# An antibody Fv against a DUF1488 protein

The target is a DUF1488 domain-containing protein from Hyphomicrobiales, possibly a single domain of the full protein. The site is a largely helical surface with an exposed loop, contacted by both variable domains of the antibody. All structures and outcomes described here are estimated by computation, not measured.

Target sequence: MSLNFPNQSRSYNASHDCVCFWGHESQFEVAFQIGSDALKRLNSTVPDDEEALLRVFDGNRVQIQKVAARAHAQKPDGFHRLSATDFG

Starting design: VH: EVQLVQSGAEVKKPGESLKISCKGSGYTSTFYFIGWVRQMPGKGLEWMGIIFLSDSFTRYSPSFQGQVTISADKSITTAYLQWSSLKASDTAMYYCARRSDDEISLFAHWGQGTLVTVSS VL: DIVMTQTPLSSPVTLGQPASISCRSSQSLVDRSGFTYLYWLQQRPGQPPRLLIYEASKRASGVPDRFSGSGAGTDFTLKISRVEAEDVGVYYCMQNLQQPLTFGGGTKVEIK

Co-folded model of the target and the binder:
């Protein structure tokens, strides 16, 4: 199995203005960030606070993970921060 | 087919309580927001607030904070808008809405509306 | 709050002729990533609102190509190239750059 996301782990990082989440490829953990700008693209009807952004993440996991897998496939060893431009 | 179906029209007197509903169907999970919008007679649209269906996390527009209660029952995929004591100024059409799963845009799916008439 | 101002309030138009609706915001609706958070809604008589245009210029699914949106920053326009009877209703612009979400006052399109 290539990159997958076996659990629902995610956390908000105020200093980087993002939600952090992790995938797994074989024995290796792959770290991702999704910026608040990207989360606003996914659902712009909610406030920008931590609790709302985490729920935007939770409600859009399938799309976020698909974009994350694509970014990882392109640059397997790269730093992975997803931005608004990665969603359309 | 994805749908939002709202409860029927209500005629009430000032001081009475009321709870109207917005039931979602055709969705595969409860991990989504439902928003509420008010349209007073002959007026435009006003955003009231949102609720995350899965855990009832809510946020209100400042002008509606403390004026209404937004709640949900995820087991029947239903959001609610509730007044403890109606005023004549609550007379309006109330819509629920959510974004499309297929688009990044907002408010692509709307309920049919619930007309609330409050008169003495 | 971002104030949204629509003109005209009413747009009587002859069937088959174009209609143009203007919307102005009190501040730019473009975010740091270059996306414009301007939306157009259509509300036909007796019906709920319907999304027509998102990101100022993109048509929502199922919206005919006679509807087009344009503009940037603070000045936006919705055009209907050839008005049909089914286009009668009230059109609203809406911003979602910042909370609270705010709407224009609406423009009524009607056949004269």
């Amino acid at each position: 199995m290539s990159l997958n996301f076996p659990n629902q782990s995610r956390s908000y990082n105020a200093s980087h203005d993002c939600v952090c989440f992790w995938g797994h490829e074989s024995q290796f953990e792959v770290a991702f960030q999704i910026g608040s700008d990207a989360l606003k693209r996914l659902n712009s009807t909610v406030p920008d606070d931590e609790e709302a952004l985490l729920r935007v993440f939770d409600g859009n996991r399938v799309q976020i993970q698909k974009v994350a897998a694509r970014a990882h496939a392109q640059k397997p060893d790269g730093f992975h921060r997803l931005s608004a431009t990665d969603f359309g | 087919e994805v749908q939002l179906v709202q409860s029927g029209a209500e005629v009430k007197k000032p001081g009475e309580s009321l709870k109207i509903s917005c039931k979602g169907s055709g969705y595969t999970s409860t991990f989504y927001f439902i928003g509420w919008v008010r349209q007073m007679p002959g007026k435009g649209l006003e955003w009231m607030g949102i609720i995350f269906l899965s855990d009832s996390f809510t946020r209100y527009s400042p002008s509606f904070q403390g004026q209404v209660t937004i709640s949900a029952d995820k087991s029947i995929t239903t959001a609610y808008l509730q007044w403890s004591s109606l005023k004549a100024s609550d007379t309006a059409m109330y819509y629920c809405a959510r974004r499309s799963d297929d688009e990044i845009s907002l408010f692509a799916h709307w309920g049919q509306g619930t007309l609330v008439t409050v008169s003495s | 709050d971002i104030v949204m101002t629509q003109t005209p309030l009413s747009s009587p138009v002859t069937l088959g002729q174009p209609a143009s609706i203007s919307c102005r915001s009190s501040q730019s609706l473009v975010d740091r990533s270059g996306f414009t958070y301007l939306y157009w809604l259509q509300q036909r008589p007796g019906q709920p609102p319907r999304l027509l245009i998102y990101e100022a210029s993109k048509r929502a699914s199922g919206v005919p190509d006679r509807f087009s949106g344009s503009g940037a920053g603070t000045d936006f326009t919705l055009k209907i190239s050839r008005v049909e009877a089914e286009d009668v209703g009230v059109y609203y612009c809406m911003q979602n750059l910042q909370q609270p979400l705010t709407f224009g006052g609406g423009t009524k399109v009607e056949i004269k």

Numbering is sequential along each chain rather than following an antibody scheme. Binder residues carry the prefix VH or VL, and all others belong to the target. The target loop from N43 to P47 meets both chains, while VH faces the helix bearing R55 and VL the helix bearing K40 and R41. Each trial modifies the incumbent, the best design so far, and is compared with it.

## The central loop and its flanks

Trial 1 makes VH F33Y in CDR-H1, where the phenylalanine rests against V46 and R55. The change is predicted to be severely damaging. No reliable complex is obtained, so the cause can only be inferred: the added hydroxyl may lack room or a polar partner.

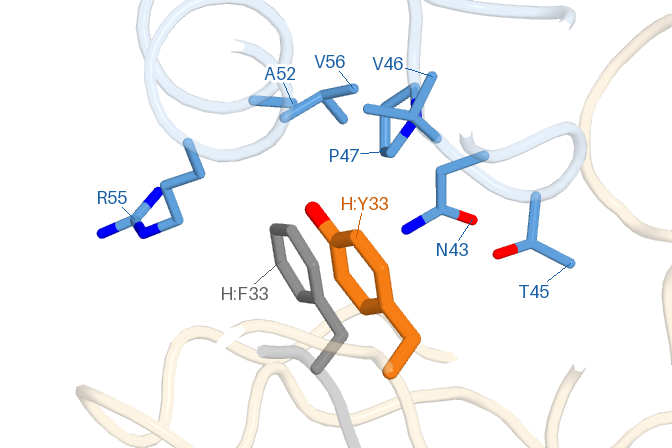
VH F33Y near V46, R55 and V56, with the old side chain in gray, the new one in orange and target residues in blue. Each close-up shows one of several predicted models, with close polar atoms joined by dashes; the discussion ignores those that don't recur across predictions.

In trial 2, VL Q99S shortens a CDR-L3 glutamine that lies against P47 and hydrogen-bonds to the backbone of T45 and V46. Serine is predicted to be tolerated, but brings no gain and is not kept. Only the P47 contact survives, suggesting that those hydrogen bonds contribute little overall.

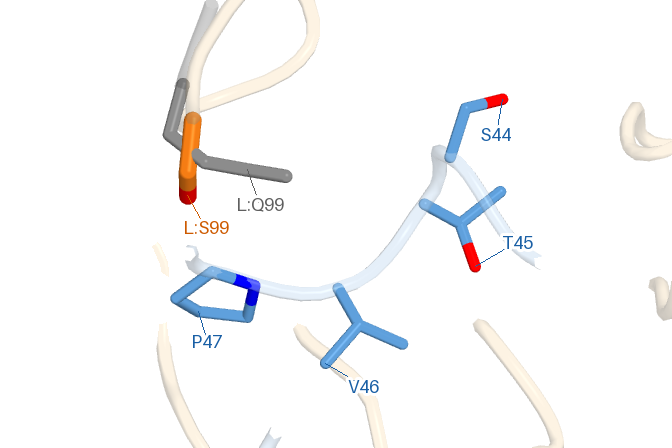
VL Q99S beside T45, V46 and P47.

Trial 3 combines VH F57Y with VL F35R/Y37D. VH F57 covers E51, A52 and R55; VL F35 meets R41, A84 and T85; and VL Y37 lies against K40 and S44. The set is predicted to be highly damaging, and the Fv cannot be placed with confidence. Trading rings for charges, including an arginine near R41, is a plausible cause, although no single change is isolated.

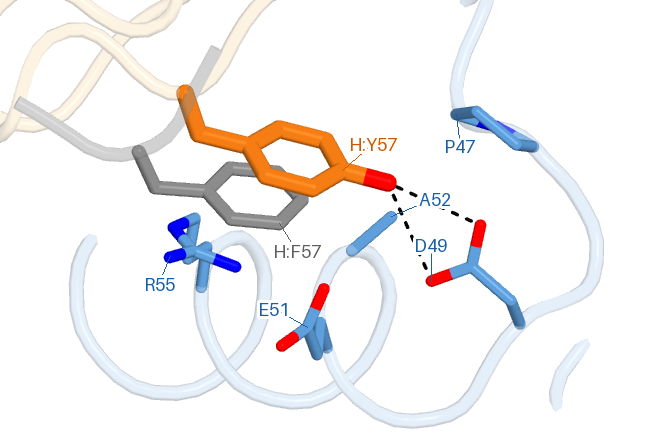
VH F57Y with E51, A52 and R55.

Trial 4 tests VH F31N at a residue that only grazes D58 and G59. It is predicted to be tolerated, without displacing the incumbent. The asparagine stays equally peripheral, which probably explains the neutral result, even though VH F33 gains contact with V56 and VH W47 with T45.

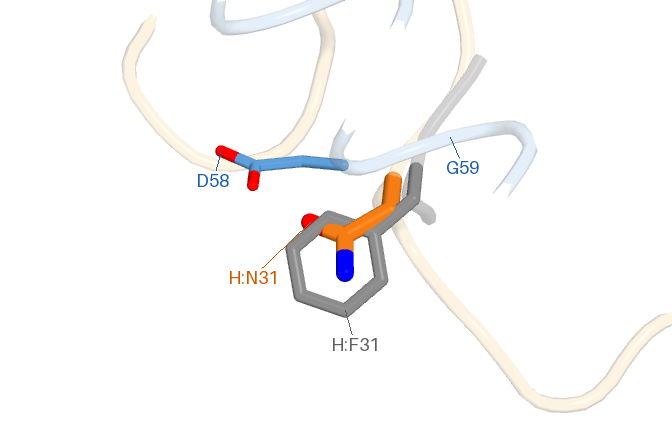
VH F31N next to D58 and G59.

## The surroundings of R55 and R41

Trial 5 introduces VH F52Y in CDR-H2, where the ring lies against R55. This small addition is predicted to be strongly damaging and leaves no dependable binding geometry. Aromatic faces pack well against arginine, but the edge of this ring may have no space for a hydroxyl.

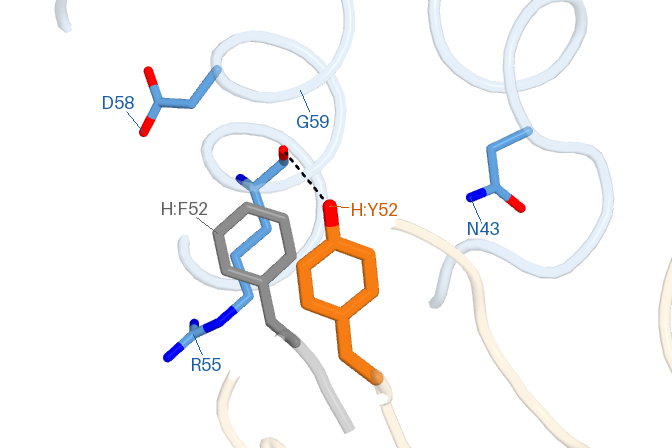
VH F52Y among N43, R55, D58 and G59.

Trial 6 replaces the same partner of R55 with tryptophan, VH F52W. Again the prediction is a severely damaging change with no credible complex. As both larger aromatics fare badly, a size limit seems likely.

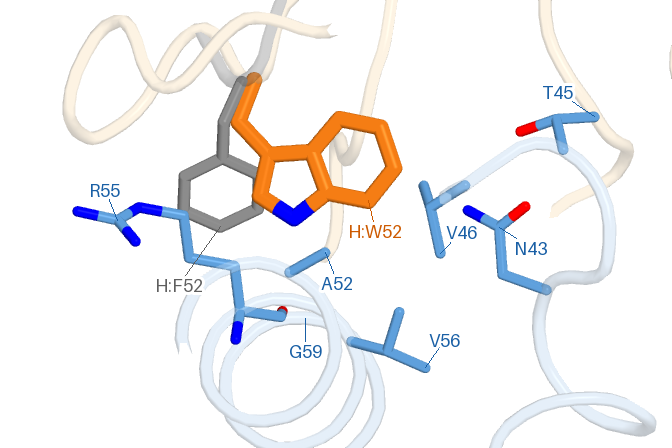
VH F52W superimposed on the incumbent's pose, near V46, R55 and V56.

Trial 7 joins VH R99H/I104Y to VL S33W. In CDR-H3, VH R99 contacts L42 and N43 and hydrogen-bonds to N60 and the L42 backbone, while VH I104 touches R41 and F87. VL S33 hydrogen-bonds to D37. Together the changes are predicted to be very damaging, leaving the pose uncertain. Histidine may fall short of the arginine's partners, or either new bulky ring may crowd the interface.

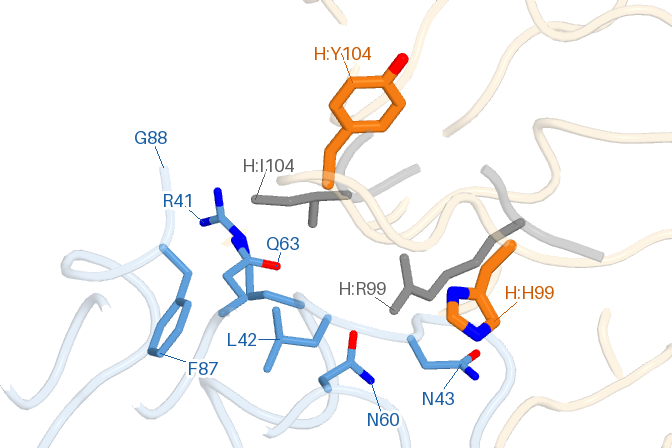
VH R99H/I104Y with R41, L42, N43, N60 and F87.

Trial 8 comprises VH D55E and VL F35V/L97V. VH D55 forms a salt bridge with R55, VL F35 covers R41, A84 and T85, and the VL L97 backbone hydrogen-bonds to K40. The combination is predicted to be severely damaging, and no trustworthy contacts can be read from it. Charge is conserved, so altered reach or lost packing is the likelier explanation.

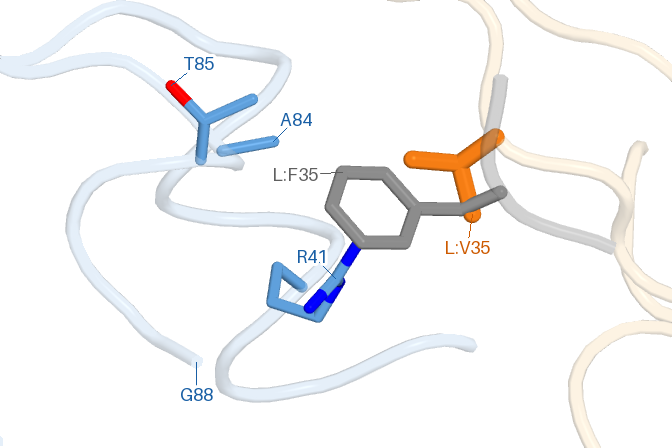
VL F35V facing R41, A84 and T85.

In trial 9, VH F33S and VL F35Y/Y37A alter the rings that meet, respectively, V46 and R55, the patch around R41, and K40 and S44. The predicted effect is strongly damaging, with no well-defined complex. Serine and alanine could leave gaps where the rings sat, though their effects cannot be separated from that of the new tyrosine.

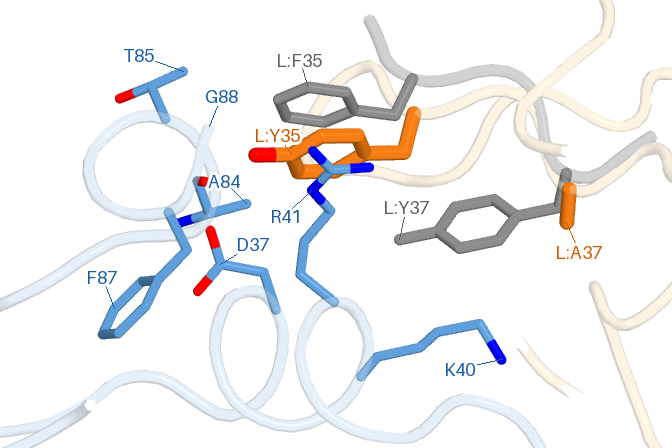
VL F35Y/Y37A overlaid on the incumbent's pose, with K40, R41, A84 and T85.

Trial 10 makes VH F52Y/R99P/F107W, changing the ring against R55, the arginine that reaches L42, N43 and N60, and the ring against T45. This set is predicted to be highly damaging and yields no reliable pose. VH F52Y could suffice, given trial 5, but proline also lacks the arginine's hydrogen-bond donors and may distort CDR-H3.

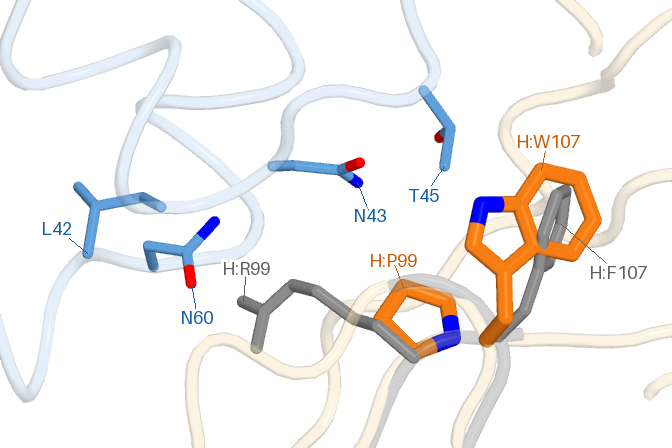
VH R99P/F107W placed on the incumbent's pose, near L42, N43, T45 and N60.

## From S44 to the R55 helix

Trial 11 applies VL Q99V to the glutamine that touches P47 and bonds to the T45 and V46 backbone. Valine is predicted to be tolerated, and the starting design remains the incumbent. It lies against V46 and P47, so nonpolar contact may offset the missing hydrogen bonds.

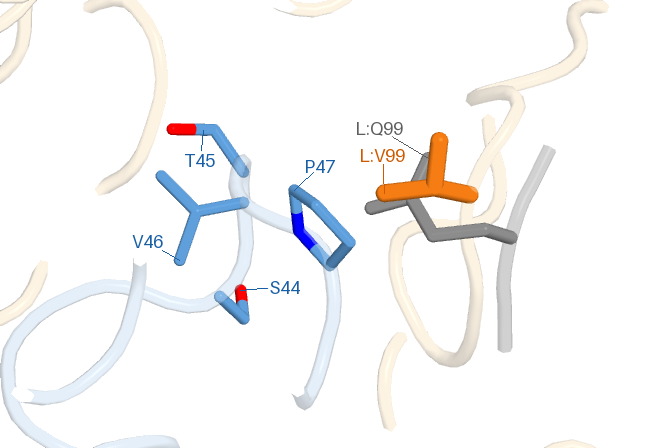
VL Q99V alongside T45, V46 and P47.

In trial 12, VH F57E replaces the ring spanning E51, A52 and R55 with an acid. The change is predicted to be severely damaging, and the binding mode is unresolved. Glutamate presumably gives up a broad packing surface while bringing negative charge close to E51 and D49.

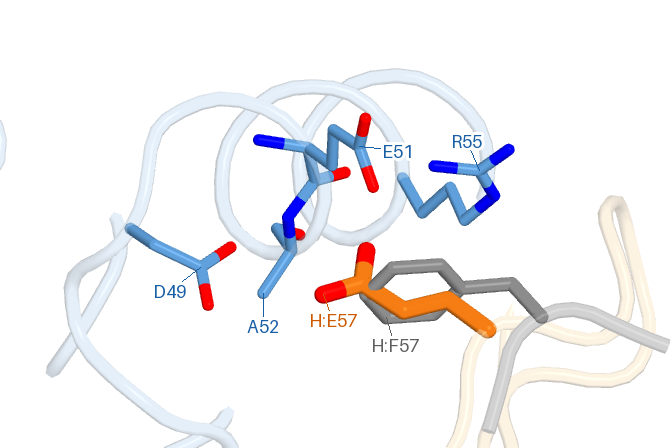
VH F57E superimposed on the incumbent's pose, with D49, E51, A52 and R55.

Trial 13 combines VH S29N/F31N with VL N96Q. VH S29 has no persistent target contact, and VH F31 brushes D58 and G59. VL N96 lies against S44, hydrogen-bonds to its side chain and backbone, and bonds to K40 through its own backbone. The combination is predicted to be strongly advantageous, and all three changes pass into the new incumbent.

The VH asparagines engage the target no more than their predecessors. VL Q96 retains the old contacts except the bond to the S44 backbone. Elsewhere, VH F33 gains V56, VH R59 loses its salt bridge to E51, and VH R99 loses its packing against N43. These shifts do not readily explain the gain. Because VH F31N alone is neutral, the benefit probably involves one or both of the other changes.

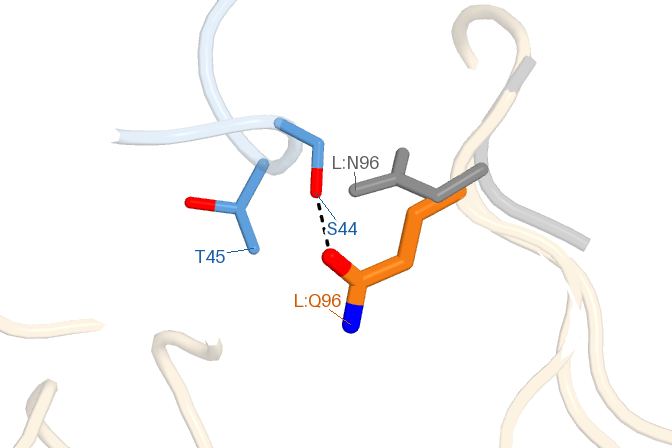
VL N96Q beside S44 and T45.

Trial 14 repeats VH F52Y on the new incumbent, where the phenylalanine still meets R55. It is once more predicted to be very damaging, with no dependable complex. The restriction therefore appears to be local, persisting despite the changes elsewhere.

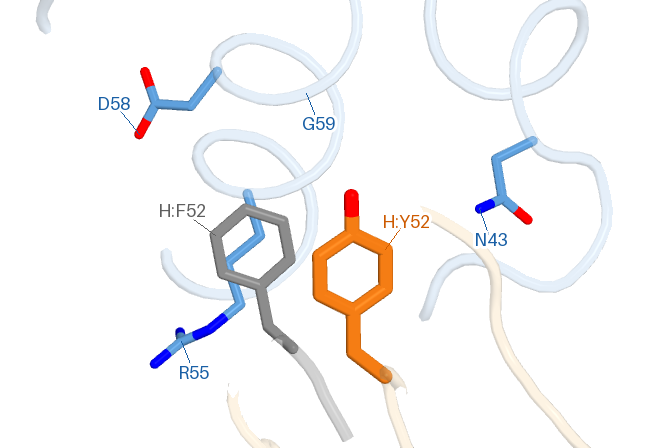
VH F52Y near N43, R55, D58 and G59.

Trial 15 makes VH F57Y with VL F35Q/L97Q, affecting the ring over E51, A52 and R55, the ring over R41, A84 and T85, and the leucine whose backbone bonds to K40. The predicted outcome is severely damaging, and the Fv finds no convincing position. Lost nonpolar surface in VL may be responsible. VH F57Y, shared with trial 3, is also suspect but is not isolated in either set.

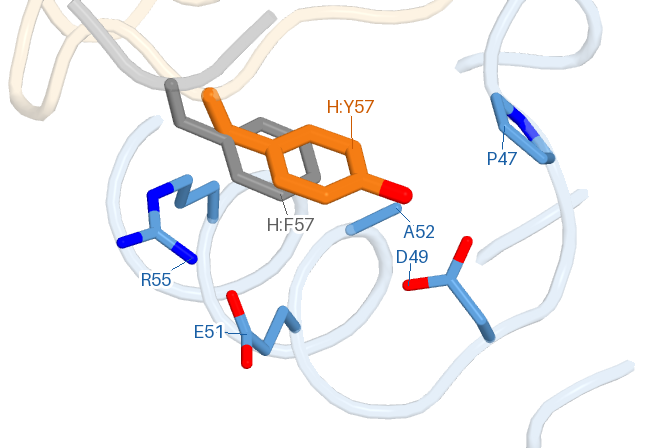
VH F57Y overlaid on the incumbent's pose, beside E51, A52 and R55.

## Polar side chains near K40, P47 and R55

In trial 16, VL D31S removes a CDR-L1 carboxylate that makes only marginal contact with K40. The change is predicted to be advantageous, by less than the set in trial 13, and is carried forward. The serine has no stable target contact itself. Nearby, VL S33 exchanges its hydrogen bond to D37 for packing, and VL Y37 gains contact with R41. The benefit may be indirect, arising from a resettled loop or less repulsion from D37.

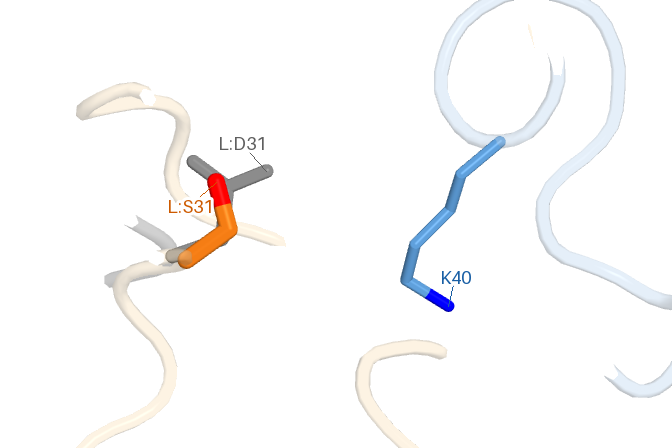
VL D31S and the target's K40.

Trial 17 tests VL Q99L, where the incumbent's glutamine bonds to the T45 backbone and touches P47. Leucine is predicted to be strongly damaging. It contacts V46 and P47 as valine does, but VH F33 loses V56, VL Y37 loses R41, and VL Y39 loses a hydrogen bond to S44. Since serine and valine also forgo the backbone bond, its loss is an unlikely explanation on its own. Leucine's larger branched end may shift the target, although the smaller residues were tested in a different background.

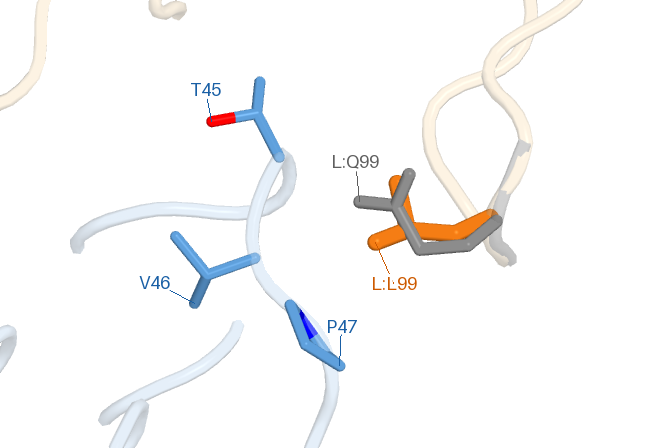
VL Q99L with T45, V46 and P47.

Trial 18 makes VH D55Q at the aspartate that forms a salt bridge with R55. The amide is predicted to be highly damaging, and no reliable complex emerges. Loss of the charge pair is the likely cause, though the extra length, shared with the glutamate of trial 8, may also matter.

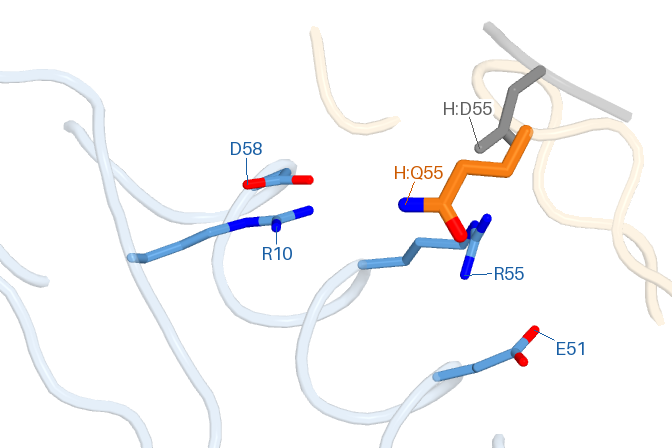
VH D55Q placed on the incumbent's pose, with R10, E51, R55 and D58.

## The interface as a whole

The best design is the incumbent from trial 16, carrying VH S29N/F31N and VL D31S/N96Q. Together these changes are predicted to be strongly advantageous relative to the start, and the interface is modelled with confidence.

Final design: VH: EVQLVQSGAEVKKPGESLKISCKGSGYTNTNYFIGWVRQMPGKGLEWMGIIFLSDSFTRYSPSFQGQVTISADKSITTAYLQWSSLKASDTAMYYCARRSDDEISLFAHWGQGTLVTVSS VL: DIVMTQTPLSSPVTLGQPASISCRSSQSLVSRSGFTYLYWLQQRPGQPPRLLIYEASKRASGVPDRFSGSGAGTDFTLKISRVEAEDVGVYYCMQQLQQPLTFGGGTKVEIK

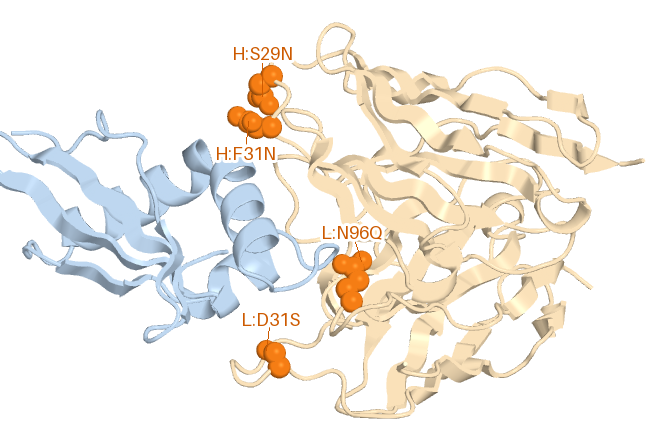
The final complex, with the target in pale blue, the binder in pale orange and side chains that differ from the start as orange spheres.

Around R55, the predictions favor phenylalanines at VH 33, 52 and 57 and an aspartate at VH 55. Single changes argue against tyrosine at VH 33, larger aromatics at VH 52, glutamate at VH 57 and glutamine at VH 55. Around K40, R41 and L42, they support keeping the rings of VL F35 and VL Y37 and the long hydrogen-bond donor VH R99, although this evidence comes only from combined changes.

At the central loop, the favored design places glutamine at VL 96 against S44. VL 99 suits glutamine and, at least in the starting background, serine or valine, whereas leucine is best avoided. On the periphery, serine is preferred to aspartate at VL 31, and asparagines are accommodated at VH 29 and 31. Overall, the predictions favor preserving the aromatic packing and the R55 salt bridge while making modest polar changes beside S44 and at the rim.